Nanobody design against an Arcobacteraceae transglycosylase SLT domain-containing protein

Target sequence: MKLISPNEAIKIGLDKYLEYYKKAVQEFWQFEKSINNIPIEHYFIAQAVQESRFNANAKSPVGALGIAQFMPFTAKEVGQELKGYQLFKNGFDPLNDIQSVYAQVYYMNKLFRSWKVERTALEKFELALASYNAGLGNILKAQKLSGNQRKWNDIKKYLESVTGRNSLETINYVEYIKGYVLRVKNSVTRCVTKNTKKNTI

Starting nanobody, numbered sequentially rather than by an antibody scheme: QVQLVESGGGLVQAGGSLRLSCAASGITFIIDRMAWYRQDPGKQRALVARILSNGTTAYDDSVKGRFTISRDNAKNTVHLQMNSLKPEDTAVYYCNAFNLEEFEEYWGQGTQVTVSS

Backbone model:
Amino acid sequence: MKLISPNEAIKIGLDKYLEYYKKAVQEFWQFEKSINNIPIEHYFIAQAVQESRFNANAKSPVGALGIAQFMPFTAKEVGQELKGYQLFKNGFDPLNDIQSVYAQVYYMNKLFRSWKVERTALEKFELALASYNAGLGNILKAQKLSGNQRKWNDIKKYLESVTGRNSLETINYVEYIKGYVLRVKNSVTRCVTKNTKKNTI
Amino acid sequence: QVQLVESGGGLVQAGGSLRLSCAASGITFIIDRMAWYRQDPGKQRALVARILSNGTTAYDDSVKGRFTISRDNAKNTVHLQMNSLKPEDTAVYYCNAFNLEEFEEYWGQGTQVTVSS
């Protein structure tokens, strides 16, 4: 499948999906609303850029689907948990892009909540991202092997012993998303500055 | 056209009870989430309790075991039974209605709850 550039995907996230992410954060997100002075919505946009470039028809070799790359079992579980919302009354289809935005934020909140020990918001987000990509159980196994280290930077050193060569994918996944967050921030800042100068002329 | 009208607030002694009610009108769809928020002077509104269309509830930790949220989908009403009230429960309480598919958020005008010692 032809991939658009990360910058093109960021523009799609900001133009088409930002208001849905804000609404998802308002309803489902129970943690810090910003990390390093960046709204949490931008972090979720960066995640979707890494997952699929916002391609609603994306399918991975292992069967992950849609803009947020949900595995079918996880999608079924999340759909059951969200049935109190009319959008989800008939289940969650990961190929439905709007459902996927809400489900992504909901599921990330669930993963965030699983990491209960005191940490910074960024440290919790890194562990939740790693858990999203590799599975919570695998990150917990890596943590146990590390002697119960608290931070992703320490735990990731043991992930190869759990997931083999797939550990590099998970490590890169977290790092690439952190990089895309900065690109999202810069894209928003550049747009605001351009509009301000245009209005004053 | 959507209106949320709260009732049932007032002054009560510590240890007492109040029942807040909210009626939603101008709605022809099932509301996903109905909720009660509180606002202290100079602070943002904070969630007290919420209830989904399927009856699933969530509560702020400070009110668990004392407050009970309920709803009647046929009447589009939500209630907050407030028992064992404390002076710390004093605030303006707001009814809120929310749907994932609606961008407009709906709020009542608020009802004062005052708990004296």

All structures and binding effects described here are computed, not measured.

Trial 1. The binder receives D32T/F98Y. D32 in CDR1 lies against target Y85 and Q86 and hydrogen-bonds to the Q86 backbone, while F98 in CDR3 rests on target K23 and E27. The variant greatly underperforms the starting design in silico and has no reliable binding position. Threonine may miss the backbone bond, or the added tyrosine hydroxyl may fit poorly.

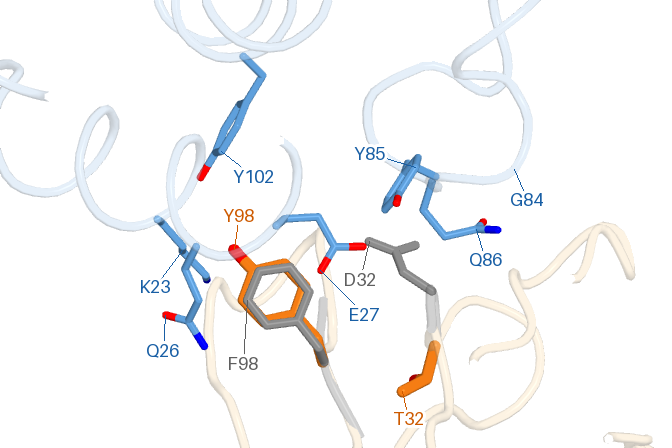
F98Y/D32T on the earlier pose near target K23, E27, Y85 and Q86, with old side chains gray, new ones orange and target residues blue. Throughout, dashed lines are the polar contacts of just the one model drawn; some don't hold up in repeat predictions, and the text doesn't count them.

Trial 2. I30V/L100I alters a CDR1 contact with target Q86 and a CDR3 leucine nestled among target F28, Y85, L87, F88 and Y102. The modelled interface deteriorates sharply, leaving no dependable placement. Isoleucine branches closer to the backbone and may suit this hydrophobic pocket poorly, although the shorter side chain at position 30 could also contribute.

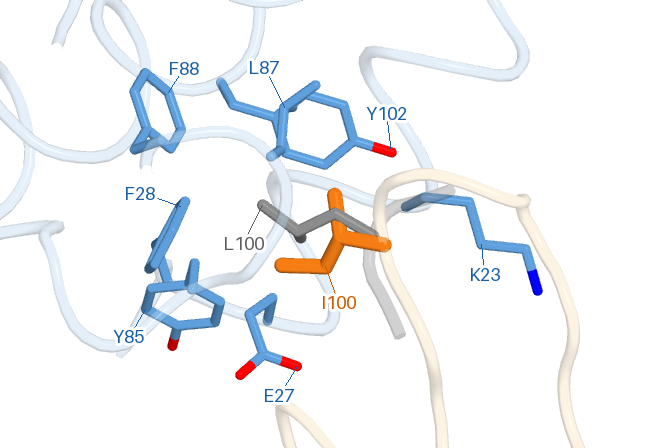
L100I among target F28, Y85, L87, F88 and Y102.

Trial 3. S53N/L100Y replaces the same leucine and a CDR2 serine that hydrogen-bonds to target Q86 and the G84 backbone. The pair is predicted to be very damaging, and the complex is poorly defined. Tyrosine may be too bulky and polar for the pocket, and asparagine may not reproduce serine's short-range bonds.

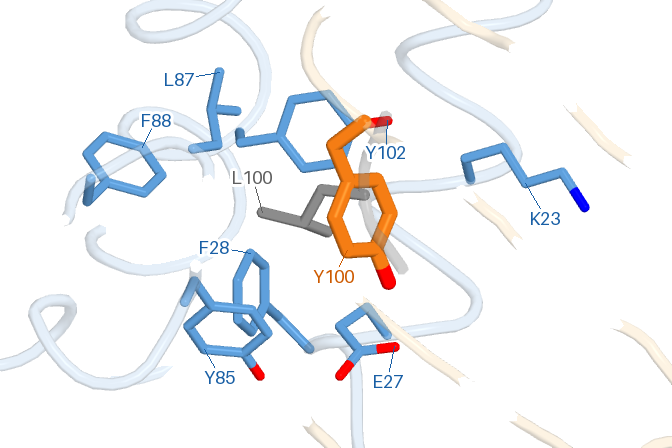
L100Y with target F28, Y85, L87, F88 and Y102.

Trial 4. I30G/N54D removes a side chain touching target Q86 and puts a negative charge where CDR2 meets target G84. By the model, this variant is much less likely to bind. No clear arrangement emerges; glycine may loosen CDR1, but its effect cannot be separated from the aspartate's.

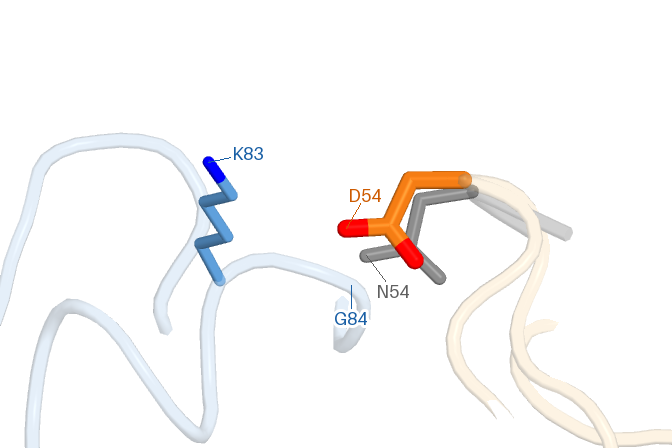
N54D beside target K83 and G84.

Trial 5. I30G/E105L again removes the side chain against target Q86, and replaces a CDR3 glutamate that hydrogen-bonds to target Q26. The result is far inferior by the score, with no trustworthy placement. Leucine's side chain cannot form that bond, and a second setback with I30G casts suspicion on glycine without isolating it.

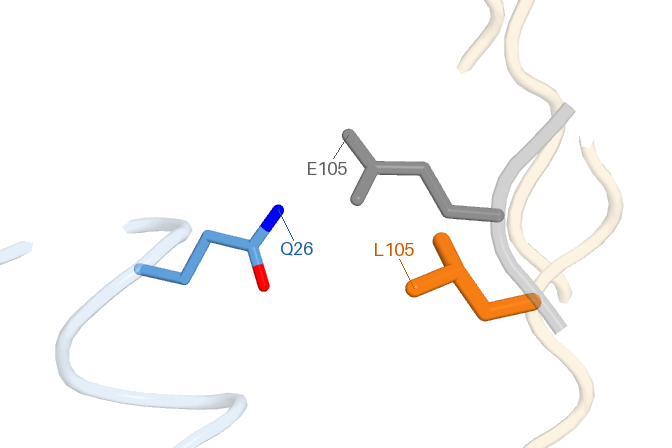
E105L beside target Q26.

Trial 6. R33N/E102W changes the CDR1 arginine that forms a salt bridge with target E27 and a CDR3 glutamate whose backbone bonds to target K23. The variant underperforms badly in silico, and its contacts are uncertain. Short, neutral asparagine cannot keep the salt bridge, and bulky tryptophan might disturb the loop.

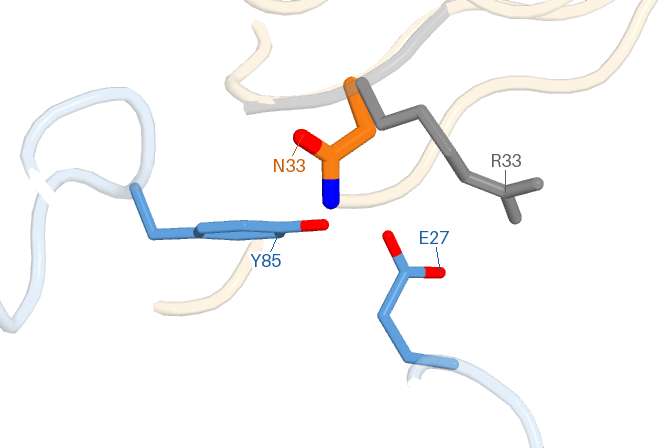
R33N on the earlier pose, near target E27 and Y85.

Trial 7. R33L/F98K removes the positive charge facing target E27 and introduces one in place of the ring against target K23 and E27. This is predicted to be highly damaging, and the binder finds no convincing position. Lysine at 98 apparently cannot make up for losing both the arginine and the aromatic surface.

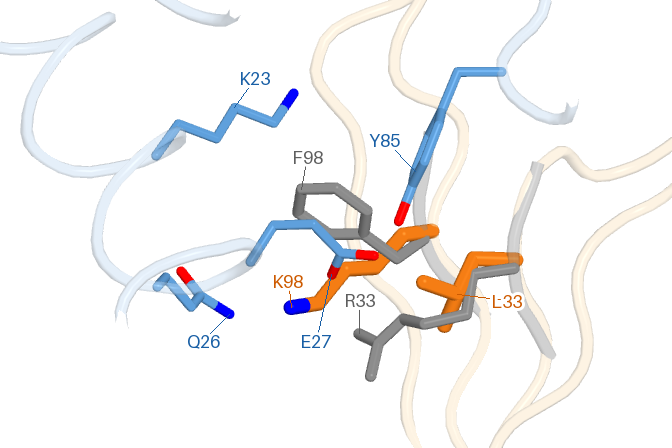
F98K/R33L on the earlier pose, near target K23, Q26, E27 and Y85.

Trial 8. R33K/F103V keeps a positive charge opposite target E27 and shrinks the CDR3 residue lying on target Y20. The modelled interface deteriorates severely, beyond reliable description. Lysine may lack the reach and bonding geometry of arginine, or valine may cover too little of the target ring.

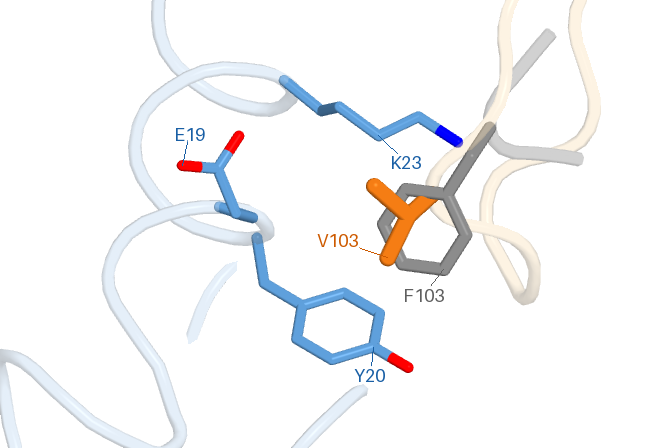
F103V near target E19, Y20 and K23.

Trial 9. A58K/F103Y changes a CDR2 alanine with no consistent target contact and adds a hydroxyl to the ring on target Y20. The variant outperforms the starting design in silico and becomes the running best. Y103 meets both E19 and Y20 of the target, whereas K58 only grazes target E27 and Q30. The binder shifts: its Y37 hydrogen-bonds to target Q26, and its R50 gains a salt bridge to target E27 and a hydrogen bond to Y85. Binder I30, D32 and L52 lose their packing against target Q86, Y85 and G84, respectively. Tyrosine plausibly suits this partly polar helix surface, and lysine may complement the nearby negative charge, but neither mutation is tested alone.

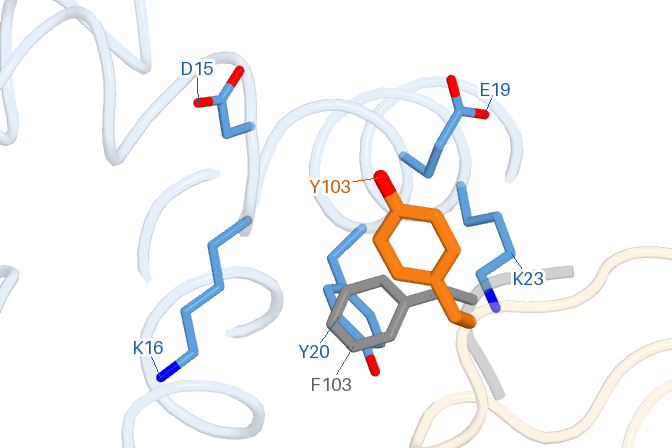
F103Y near target E19, Y20 and K23, with the old binder laid onto the new pose.

Trial 10. F98W/E101V enlarges the ring against target K23 and replaces a CDR3 glutamate whose backbone bonds to target Y20. By the model, binding is far less likely than for the running best, and no settled complex appears. Tryptophan may crowd the interface, or branched valine may distort the loop.

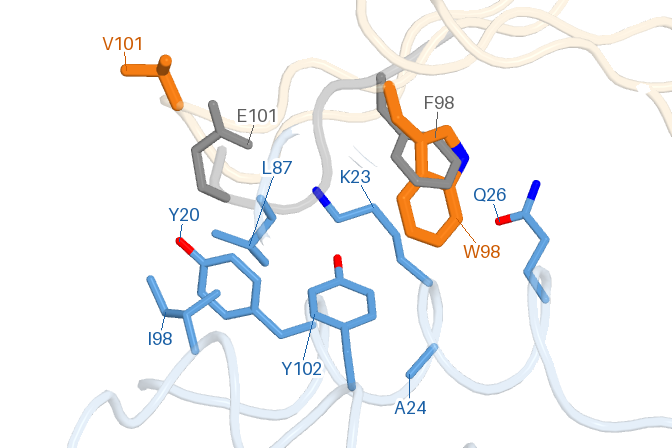
F98W/E101V on the earlier pose, near target Y20, K23, L87 and Y102.

Trial 11. N54Q/L100I lengthens the residue bonded to the target G84 backbone and reshapes the one touching target Y85, L87 and Y102. The variant is greatly inferior by the score and cannot be placed reliably. As in trial 2, isoleucine may fit the pocket poorly, though glutamine could also overshoot its hydrogen-bond partner.

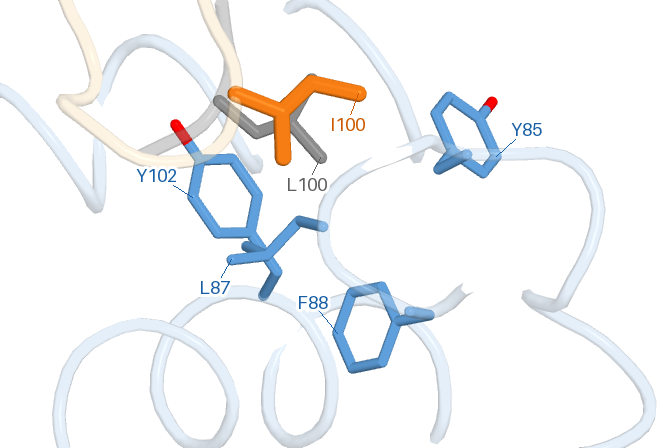
L100I on the earlier pose, among target Y85, L87, F88 and Y102.

Trial 12. N54D/L100M changes the same two residues, one bonded to target G84 and the other in the hydrophobic pocket. The pair is predicted to be advantageous and joins A58K/F103Y in the running best. M100 reaches target F28 and F88 as well as Y85, L87 and Y102, keeping the backbone bond to Y102. D54 lies against target G84, their backbones hydrogen-bonded. As the binder shifts, I30 and L52 regain target Q86 and G84, and D32 bonds to the target L87 backbone. Binder R33 loses its packing and R50 its salt bridge with target E27, and binder Y37 releases target Q26. Flexible, unbranched methionine may fill the pocket better, though aspartate may share the credit. N54D, part of the setback in trial 4, is evidently acceptable in this setting.

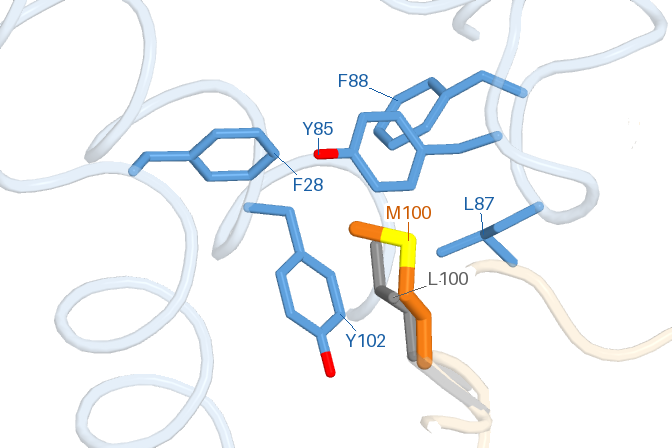
L100M among target F28, Y85, L87, F88 and Y102.

Trial 13. E101G/Y103R replaces a glutamate that touches target L87 and bonds through its backbone to Y20, along with the tyrosine on target E19, Y20 and K23. The variant underperforms the running best in silico. G101 only brushes the target, while R103 lies on target Y20, bonds to the D15 backbone and uses its own backbone to bond with Y20 and K23. Binder Y37, R50 and E102 regain polar contacts, but I30 leaves target Q86 and D32 loses its bonds to the target Q86 and L87 backbones. The looser hold on this target loop may outweigh the gains.

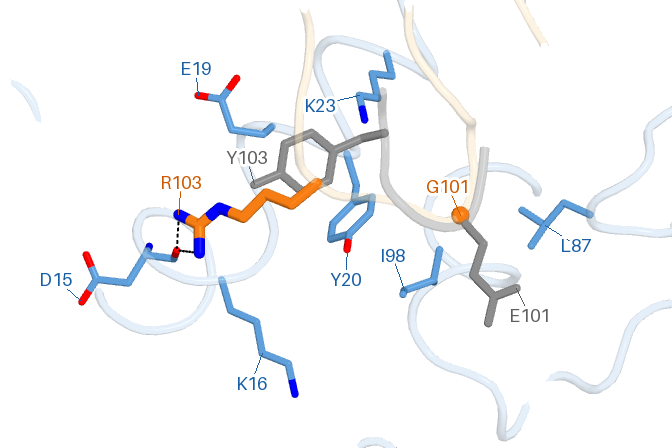
Y103R/E101G near target D15, E19, Y20, K23 and L87.

Trial 14. I30N/R50F makes the residue against target Q86 polar and replaces a CDR2 arginine that only skims target Y85. The modelled interface deteriorates greatly, with no credible binding position. Asparagine may pack less well than isoleucine; the slight contact of R50 explains little by itself.

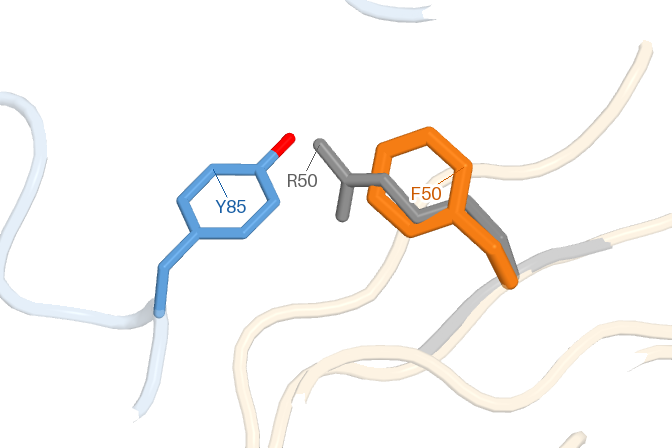
R50F on the earlier pose, beside target Y85.

Trial 15. R33Y/F98Y replaces the salt-bridge partner of target E27 and modifies the ring against target K23 and Y102. The combination is predicted to be strongly damaging. The binder sits differently: its Y33 touches target Q26 and bonds to target K33, while its Y98 touches that same lysine and bonds to target E41. Losing the salt bridge may help unseat it, and the new bonds apparently do not compensate.

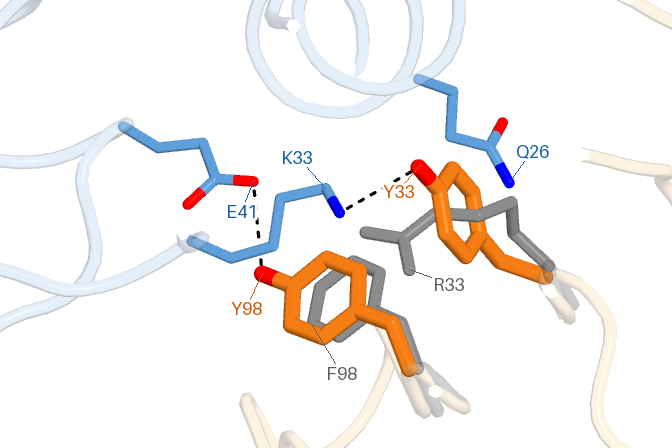
F98Y/R33Y near target Q26, K33 and E41, with the old binder laid onto the new pose.

Trial 16. L52R/M100L puts a charge where CDR2 rests on target G84 and Y85, and returns the pocket methionine to leucine. The variant is far inferior by the score, and its placement is unresolved. Since earlier designs accommodate leucine at 100, arginine is a plausible cause, though losing methionine may matter too.

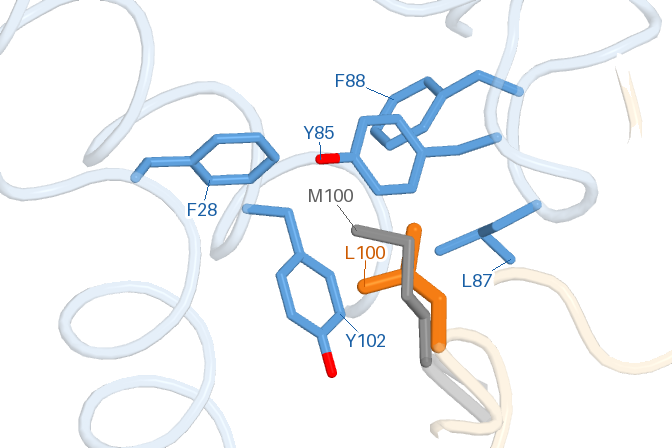
M100L on the earlier pose, among target F28, Y85, L87, F88 and Y102.

The best design overall comes from trial 12 and carries N54D/A58K/L100M/F103Y. By the model, it is far more likely to bind than the starting nanobody, and its interface is predicted with confidence.

Final sequence: QVQLVESGGGLVQAGGSLRLSCAASGITFIIDRMAWYRQDPGKQRALVARILSDGTTKYDDSVKGRFTISRDNAKNTVHLQMNSLKPEDTAVYYCNAFNMEEYEEYWGQGTQVTVSS

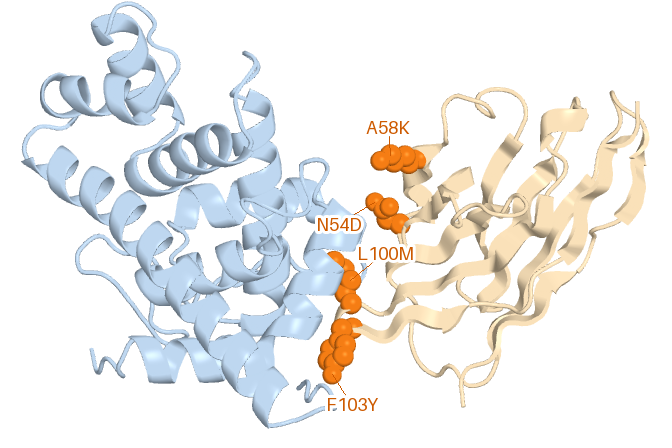
The final complex, with the target pale blue, the binder pale orange and side chains that differ from the start as orange spheres.

The predictions favor a binder that fills the target's F28, Y85, L87, F88 and Y102 pocket with a flexible hydrophobic residue at position 100, with methionine faring best, alongside D54. Against the target helices, they favor phenylalanine at 98, tyrosine at 103 (introduced with K58), and complementary charges: binder R33 for target E27, and binder E105 for target K23 and neighboring Q26. The target loop from G84 to L87 is held by the binder's aliphatic I30 and L52 and its small, hydrogen-bonding D32, S53 and D54. Because all mutations come in pairs, the cautions are tentative: the predictions disfavor replacing R33 or F98, isoleucine or tyrosine at 100, smaller or polar residues at 30, arginine at 52, and loss of the ring at 103.